# Mutating an antibody against a nuclear transport factor 2 family protein

Our target is a nuclear transport factor 2 family protein from Sphingobacteriaceae.

Target sequence: MKTIKIFSLTLSLLFLLTNVKAGKPHPHAMYSVKFSITAFIDADTRGICDGLTDIIADNAKFSIIRGDDMWSFNKKQLVDHMESMSGIKQNCTTSWNIVESFNSYVLIKVKMKYPTFSRYNYVTMNECSDGWKITNISSIFIQ

Starting antibody Fv, numbered sequentially along each chain: VH: QVQLVQSGPEVKKPGTSMKISCKASGFLFSFGRLQWVRQARGQRLEWIGWIYPKKDKTNYAQKFQERVTITRDMSTSTAYMELSSLRSEDTAVYYCAAPRGYYRHLAYWGQGTLVTVSS VL: DIQMTQSPSSLSASVGDRVTITCRASQSISFYLNWYQQKPGRAPKLLIYAADDLESGVPSRFSGSGSGTDFTLTISSLQPEDFATYYCQQDYDLKFTFGQGTKLEIK

A model of the two together, with the target as the first chain:
Amino acid sequence: MKTIKIFSLTLSLLFLLTNVKAGKPHPHAMYSVKFSITAFIDADTRGICDGLTDIIADNAKFSIIRGDDMWSFNKKQLVDHMESMSGIKQNCTTSWNIVESFNSYVLIKVKMKYPTFSRYNYVTMNECSDGWKITNISSIFIQ
Amino acid sequence: QVQLVQSGPEVKKPGTSMKISCKASGFLFSFGRLQWVRQARGQRLEWIGWIYPKKDKTNYAQKFQERVTITRDMSTSTAYMELSSLRSEDTAVYYCAAPRGYYRHLAYWGQGTLVTVSS
Amino acid sequence: DIQMTQSPSSLSASVGDRVTITCRASQSISFYLNWYQQKPGRAPKLLIYAADDLESGVPSRFSGSGSGTDFTLTISSLQPEDFATYYCQQDYDLKFTFGQGTKLEIK
Repeated sequence: MKTIKIFSLTLSLLFLLTNVKAGKPHPHAMYSVKFSITAFIDADTRGICDGLTDIIADNAKFSIIRGDDMWSFNKKQLVDHMESMSGIKQNCTTSWNIVESFNSYVLIKVKMKYPTFSRYNYVTMNECSDGWKITNISSIFIQ
Repeated sequence: QVQLVQSGPEVKKPGTSMKISCKASGFLFSFGRLQWVRQARGQRLEWIGWIYPKKDKTNYAQKFQERVTITRDMSTSTAYMELSSLRSEDTAVYYCAAPRGYYRHLAYWGQGTLVTVSS
Repeated sequence: DIQMTQSPSSLSASVGDRVTITCRASQSISFYLNWYQQKPGRAPKLLIYAADDLESGVPSRFSGSGSGTDFTLTISSLQPEDFATYYCQQDYDLKFTFGQGTKLEIK
């Protein structure tokens, strides 16, 4: 218990110090959590890829679990795939809610409901100098 | 500082065309979709269309699809809206408007250009 | 096309009143709803975006709420400079449409 608390505090302090040193506003608008999550949803479900590259961190990791199979992707693979689907609307309805929130960290659950299945996406975001960016997505297909 | 400056008012005869300009300053032209909106006296705001200057792509409201052309010049950061086959009901104030960054909402508006169509 | 219907079309109120204006979309637009204020002879001014996000520099007496099809703009204590026409506008489908407007007049 003590070790976990100390380790957690140390990680938070390192993150905060790094962000403070990075921190002048850029000339373009700082992007909110709501903007960044909906830019992702718009790209993924409606083929509207405006700003997609800018709302994903360079070192972001993506995992898809479907049945017994698991795939992992980096930023380039995900962005290239989503942009190749530009203009294509998926037949789904989407909702999302914040599961967990700290100062510079949020975890969001995105539910995409299709006619015969659902996809849950657990999206991690961190606040950077130019806005909130996705750092991790875990996608799960649910029958 | 983000600013949209439009060309001056115009008086046109029916059946002719008009072309108005919107010069963007700052970094608006690198992001988002620049919109054109009009308003006839005493009437609601009416969306005409947008241009995405970075990719030179446009989308027009159905009402204007056959008569409107929206273009841009990246070297001068200027958008243009041309409306052909003018009629008296085209008399209106024409606005350009733009979002902040990749947002869609219209945070910045030009001063408006009055176009009067009369014989 | 997505149609936006505002209610009421006009409204009389006194300084200090709480004012509520509603906007209904013909289909779900999630939270892709913006509110603008326009005074005669002037360009519209953005007040609220994404249903409930207050634009920088807009007084906190303005607030927005709603999602899906039903949205509300609220002015908590009306000021003399708030007499104007208010428009809702959706930006969900990239074919942006405005409501017909609500004219707010002094009583």

The structures and binding effects we discuss all come from prediction rather than measurement.

## Methionine in place of heavy-chain Tyr103, tryptophan in place of light-chain Asp52

We begin with a pair of mutations. Heavy-chain Tyr103, in CDR-H3, rests against the target's Tyr31 and Phe35 and hydrogen-bonds to the Ser32 backbone. Light-chain Asp52, in CDR-L2, forms a salt bridge with the target's Lys34.

Predicted affinity decreases sharply. Methionine keeps only the Phe35 contact, tryptophan touches Lys34 without pairing with its charge, and heavy-chain Tyr102 loses its backbone hydrogen bond to the target's Tyr31. Either mutation could be responsible, so we keep the starting antibody as our parent sequence, the best design so far.

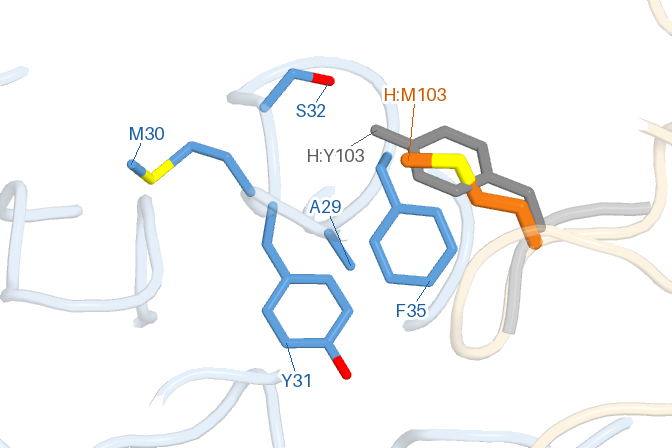
Methionine (orange) in place of heavy-chain Tyr103 (gray), with target residues including Tyr31, Ser32 and Phe35 in blue. Only one of the repeated predictions is pictured each time, with dashes for its possible hydrogen bonds; the description keeps to bonds found in a majority of the models.

## Serine in place of heavy-chain Tyr102, valine in place of light-chain Phe31

Besides that backbone bond, heavy-chain Tyr102 lies against the target's Tyr31, Phe35, Asp50 and Gly51. Light-chain Phe31, in CDR-L1, covers the target's Lys34, Thr38 and Trp96.

This variant is predicted to bind far more weakly and is dropped. The antibody shifts, serine hydrogen-bonds to the target's Gly51 and Asp54, and valine reaches only Thr38. The new bonds probably cannot repay the loss of aromatic surface, though we cannot divide the blame.

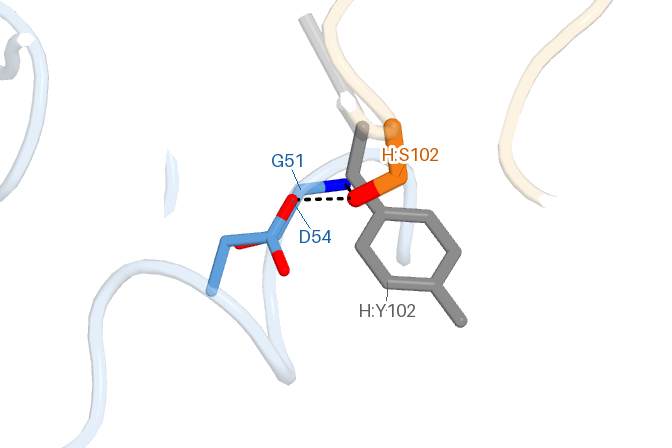
Serine in place of heavy-chain Tyr102 near target Gly51 and Asp54, with the old binder overlaid on the new pose.

## Proline in place of light-chain Leu94

Now to CDR-L3, where light-chain Leu94 meets the target's Ile48 in a simple hydrophobic pairing.

The mutation is predicted to diminish binding, so leucine stays. Proline makes no lasting contact with the target, presumably because its ring folds back onto the backbone and falls short of Ile48.

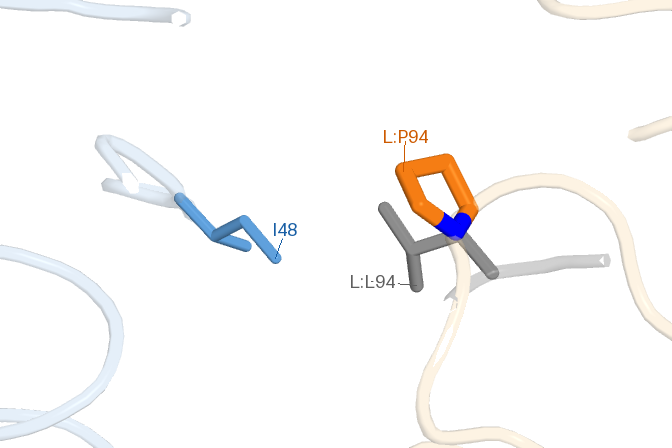
Proline in place of light-chain Leu94, with target Ile48.

## Arginine in place of heavy-chain Tyr103, tyrosine in place of light-chain Phe96

We return to heavy-chain Tyr103, the partner of the target's Tyr31, Ser32 and Phe35. The accompanying mutation is at light-chain Phe96, which has no consistent target contact.

In silico, this variant badly underperforms the parent sequence, which we retain. Arginine touches the target's Met30 and Phe35 and bonds to the Met30 backbone, but heavy-chain Tyr102 loses its hold on Tyr31 and Phe35. Arginine may suit this aromatic patch poorly, although the new light-chain tyrosine, also out of contact, could act indirectly.

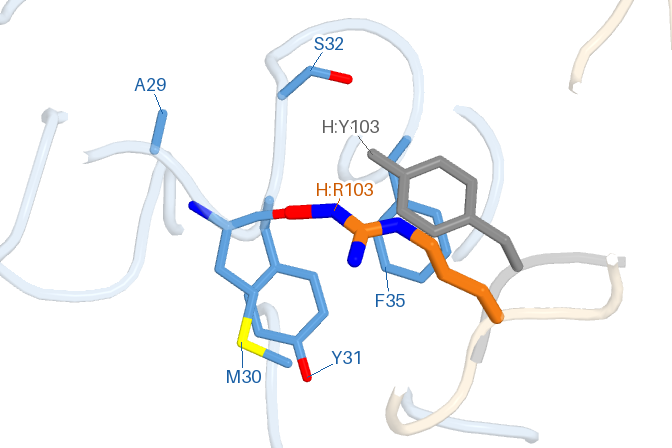
Arginine in place of heavy-chain Tyr103, with target Met30, Tyr31, Ser32 and Phe35.

## Histidine in place of heavy-chain Phe31, leucine in place of heavy-chain Tyr103

Here a mutation at the same tyrosine is joined by one in CDR-H1, where heavy-chain Phe31 leans on the target's His28.

The pair is predicted to be damaging, and we leave it behind. Histidine finds no stable partner. Leucine fits against the target's Met30, Tyr31 and Phe35, yet the Ser32 hydrogen bond is gone, as is the bond from heavy-chain Tyr102 to Tyr31. Hydrophobic contact alone may be insufficient here, but this variant does not isolate it.

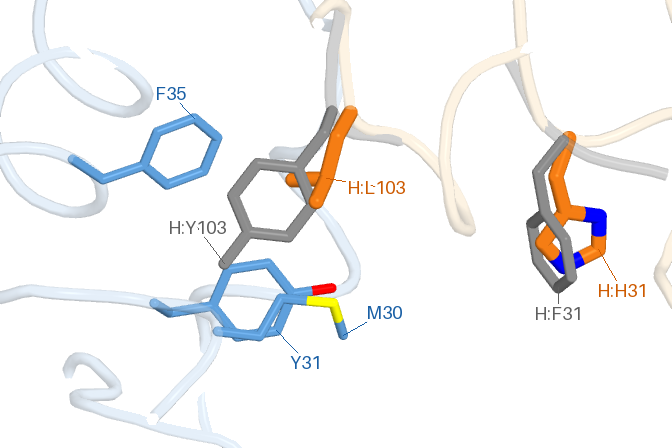
Leucine in place of heavy-chain Tyr103 and histidine in place of heavy-chain Phe31, with target Met30, Tyr31 and Phe35 and the old binder overlaid on the new pose.

## Isoleucine in place of heavy-chain Arg100

Heavy-chain Arg100, in CDR-H3, touches the target's Ala29 and forms no salt bridge with the target.

Predicted affinity is essentially unchanged, and the parent sequence stands. Isoleucine contacts the target's His28 instead, while heavy-chain Tyr102 slips off Phe35. Apparently neither that contact nor the arginine's charge is essential.

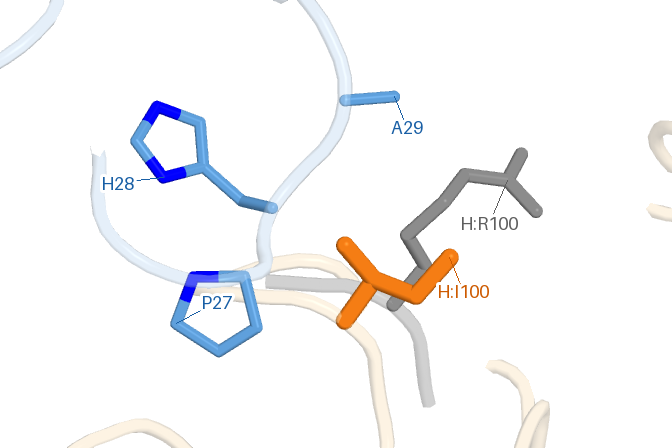
Isoleucine in place of heavy-chain Arg100, with target Pro27, His28 and Ala29.

## Threonine in place of heavy-chain Tyr102

This time heavy-chain Tyr102, which spans the target's Tyr31, Phe35, Asp50 and Gly51, changes on its own.

The variant is predicted to bind more weakly, so we keep tyrosine. Like serine, threonine bonds to the target's Gly51 and Asp54 in a shifted pose, and heavy-chain Tyr103 lets go of the Ser32 backbone. We can infer that the large ring helps seat the loop in a way these small polar residues cannot.

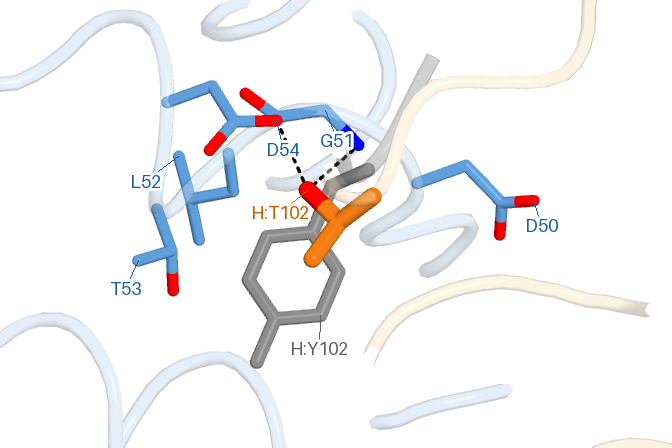
Threonine in place of heavy-chain Tyr102 near target Asp50, Gly51 and Asp54, with the old binder overlaid on the new pose.

## Glycine in place of light-chain Tyr92

Light-chain Tyr92, in CDR-L3, both lies against the target's Arg46 and hydrogen-bonds to it through its own backbone.

We see a large decrease in predicted affinity and discard the variant. The backbone bond survives, but the packing disappears. That points to the side chain, since an aromatic ring offers a broad, electron-rich face that suits arginine.

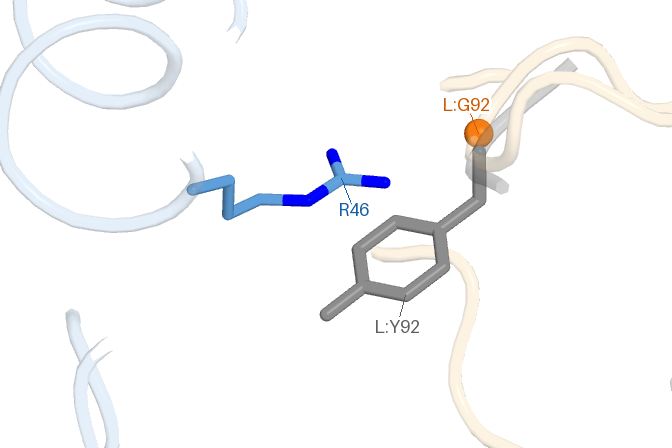
Glycine in place of light-chain Tyr92, with target Arg46.

## Lysine in place of heavy-chain Phe31

We come back to heavy-chain Phe31 and its contact with the target's His28, now with a single mutation.

Lysine is predicted to boost binding, and this variant becomes the parent sequence. The new side chain forms a salt bridge with the target's Asp54, although heavy-chain Tyr102 loses contact with Phe35. A long, positive side chain plausibly gains more from this acidic region than the ring gains from His28.

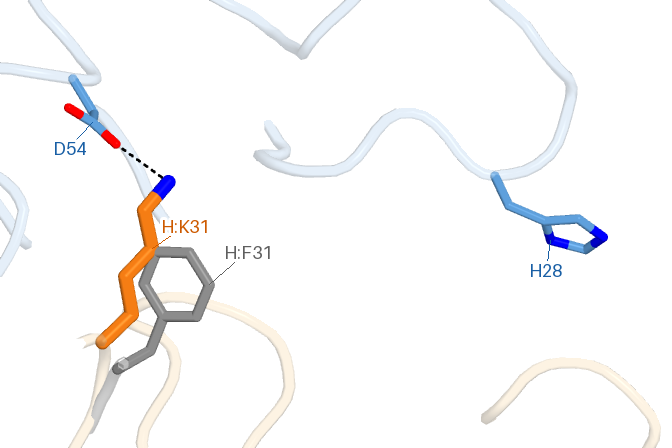
Lysine in place of heavy-chain Phe31, with target His28 and Asp54.

## Leucine in place of heavy-chain Tyr52, aspartate in place of light-chain Phe31

Heavy-chain Tyr52, in CDR-H2, only grazes the target's Asp50. In the current parent's model, light-chain Phe31 has no persistent target contact.

The pair is predicted to be tolerated, with no clear gain, and is not adopted. Leucine stays clear of the target, while aspartate forms a salt bridge with its Lys34. That bridge may add little because light-chain Asp52 and Asp53 already serve this lysine.

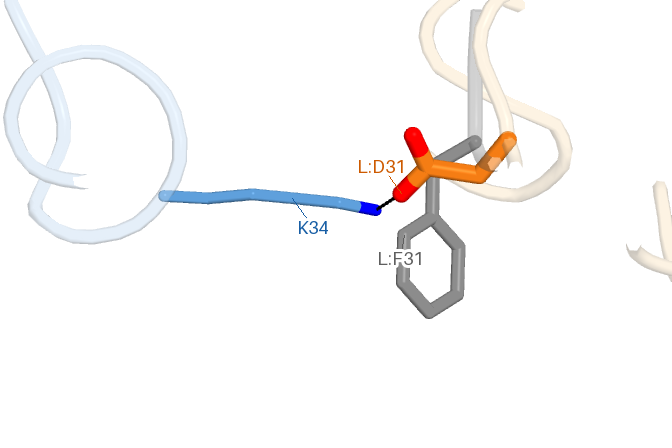
Aspartate in place of light-chain Phe31, with target Lys34.

## Glycine in place of heavy-chain Pro99

Heavy-chain Pro99 sits near the start of CDR-H3, without a regular partner on the target.

In silico, the variant performs about as well as the parent sequence, which we keep. Glycine makes no contact itself, but heavy-chain Arg33 and Tyr52 settle against the target's Asp50, and heavy-chain Tyr103 gains a hydrogen bond to Ser32. A freer backbone may permit these adjustments, though they bring no net predicted benefit.

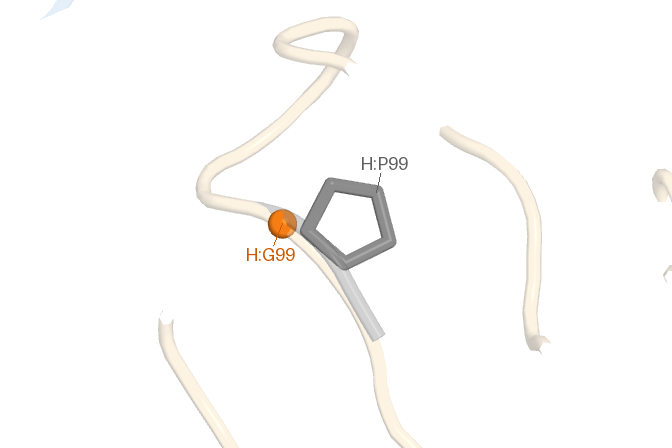
Glycine in place of heavy-chain Pro99, with no target residue near enough to draw.

## Glycine in place of heavy-chain Pro99, arginine in place of light-chain Lys95

We see the same glycine again, alongside a conservative mutation in CDR-L3. Neither original residue holds onto the target.

Predicted affinity again stays level, and the parent sequence is unchanged. The same neighboring contacts appear, and arginine does not engage the target. Exchanging positive side chains here seems to matter little.

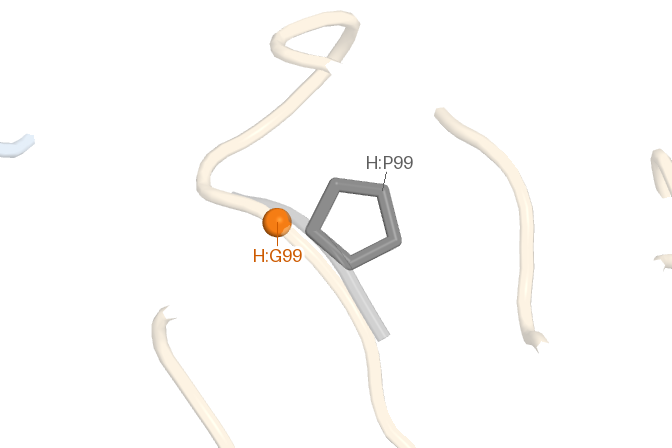
Glycine in place of heavy-chain Pro99 in the paired variant, with no target residue near enough to draw.

## Asparagine in place of heavy-chain Tyr52, glycine in place of light-chain Tyr92

This variant alters heavy-chain Tyr52, which brushes the target's Asp50, and light-chain Tyr92, which lies against Arg46.

The combination is predicted to be severely damaging and is set aside. Asparagine makes no reliable contact, and glycine keeps only the backbone bond to Arg46. Since that glycine alone causes a large predicted loss, it is the likely culprit.

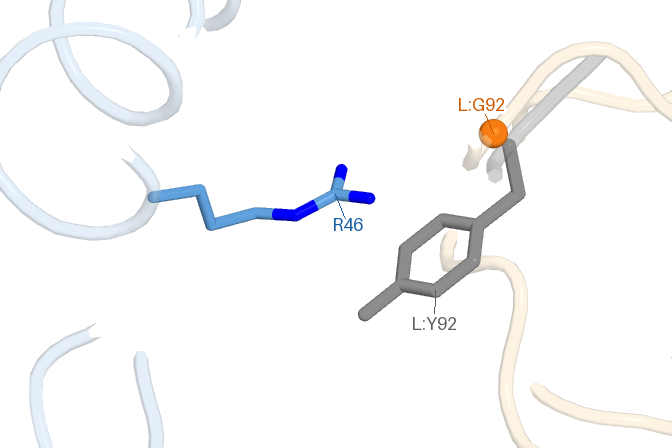
Glycine in place of light-chain Tyr92 in the paired variant, with target Arg46.

## Leucine in place of heavy-chain Tyr52, glycine in place of heavy-chain Pro99

Now two familiar mutations meet. Heavy-chain Tyr52 is only just within reach of the target's Asp50, and heavy-chain Pro99 has no steady contact.

This variant outperforms the parent sequence in silico and replaces it. Leucine now nestles against Asp50, and heavy-chain Lys57 forms a salt bridge with the same aspartate. Heavy-chain Tyr103 gains the Ser32 hydrogen bond, while heavy-chain Tyr102 stops packing against the target's Tyr31. Neither mutation shows a predicted gain in earlier variants, so they may cooperate, with a smaller side chain and a looser loop letting the lysine approach.

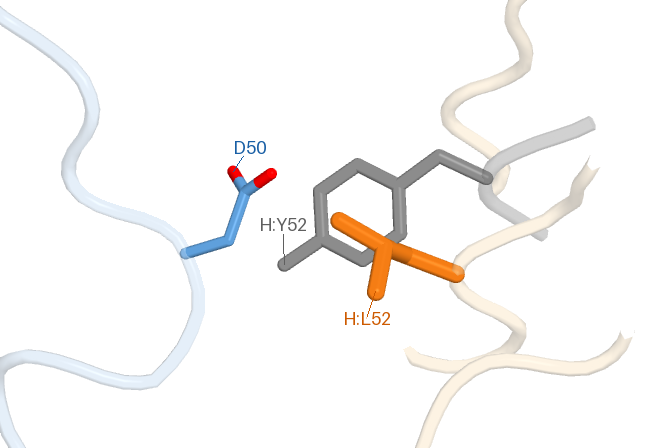
Leucine in place of heavy-chain Tyr52, with target Asp50.

## Phenylalanine in place of heavy-chain Arg100, alanine in place of light-chain Tyr92

In this parent, heavy-chain Arg100 skims the target's Met30 and Tyr31, while light-chain Tyr92 still rests on Arg46.

The variant is predicted to bind much more weakly and is not kept. Phenylalanine contacts the target's Ala29 and Met30, but alanine, like glycine, retains only the backbone bond to Arg46. The missing tyrosine ring is the likelier cause, although phenylalanine is never tried alone.

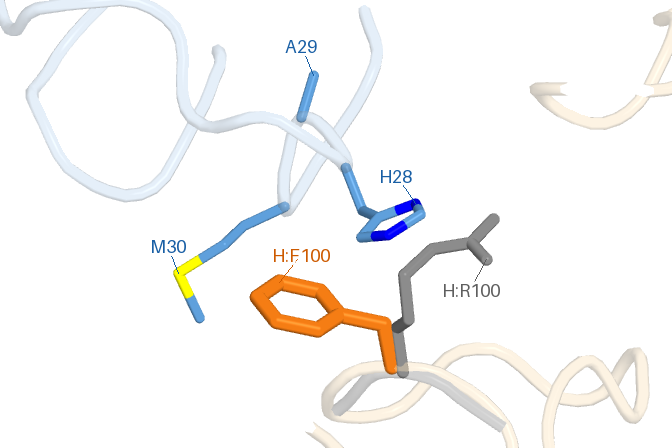
Phenylalanine in place of heavy-chain Arg100, with target His28, Ala29 and Met30.

## The resulting antibody

Our best design carries heavy-chain lysine in place of Phe31, leucine in place of Tyr52 and glycine in place of Pro99. It is predicted to bind far more tightly than the starting antibody, with a confidently modelled interface.

Final sequence: VH: QVQLVQSGPEVKKPGTSMKISCKASGFLFSKGRLQWVRQARGQRLEWIGWILPKKDKTNYAQKFQERVTITRDMSTSTAYMELSSLRSEDTAVYYCAAGRGYYRHLAYWGQGTLVTVSS VL: DIQMTQSPSSLSASVGDRVTITCRASQSISFYLNWYQQKPGRAPKLLIYAADDLESGVPSRFSGSGSGTDFTLTISSLQPEDFATYYCQQDYDLKFTFGQGTKLEIK

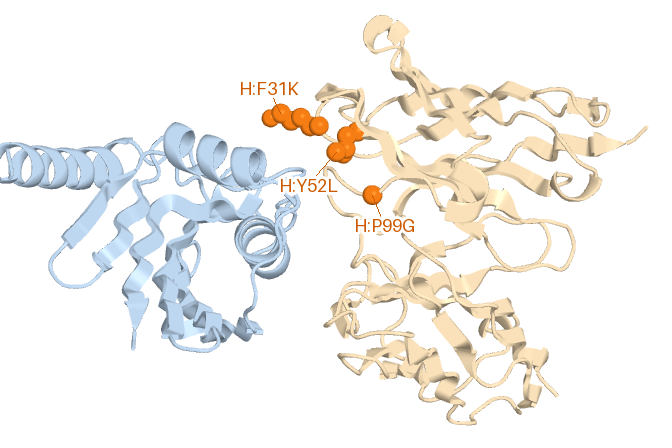
The final complex, with the target pale blue, the binder pale orange and the side chains that differ from the start as orange spheres.

## What this target wants from a binder

The predictions favor tyrosines at light-chain 92, against the target's Arg46, and heavy-chain 102, over Asp50, Gly51 and Asp54. They also favor tyrosine at heavy-chain 103, which combines packing on the target's Met30, Tyr31 and Phe35 with hydrogen bonding to Ser32, though its replacements all come with a second mutation. Light-chain 94 prefers a hydrophobic side chain long enough to reach the target's Ile48.

Around these, the final model matches charges. Heavy-chain Arg33 and Lys57 meet the target's Asp50, heavy-chain Lys55 meets Glu83, and heavy-chain Arg104 meets Asp42, despite lying near the positive Arg46. Light-chain Tyr32 also bonds to Asp42, while light-chain Asp52 and Asp53 pair with Lys34. Lysine at heavy-chain 31 is predicted to be advantageous, although its Asp54 bridge is not evident in the final model, and heavy-chain Leu52 and Gly99 are favored together.

What the predictions discourage is shrinking the central tyrosines or shortening the reach to Ile48. Small polar residues can add hydrogen bonds and still lower predicted affinity when an aromatic ring is the price.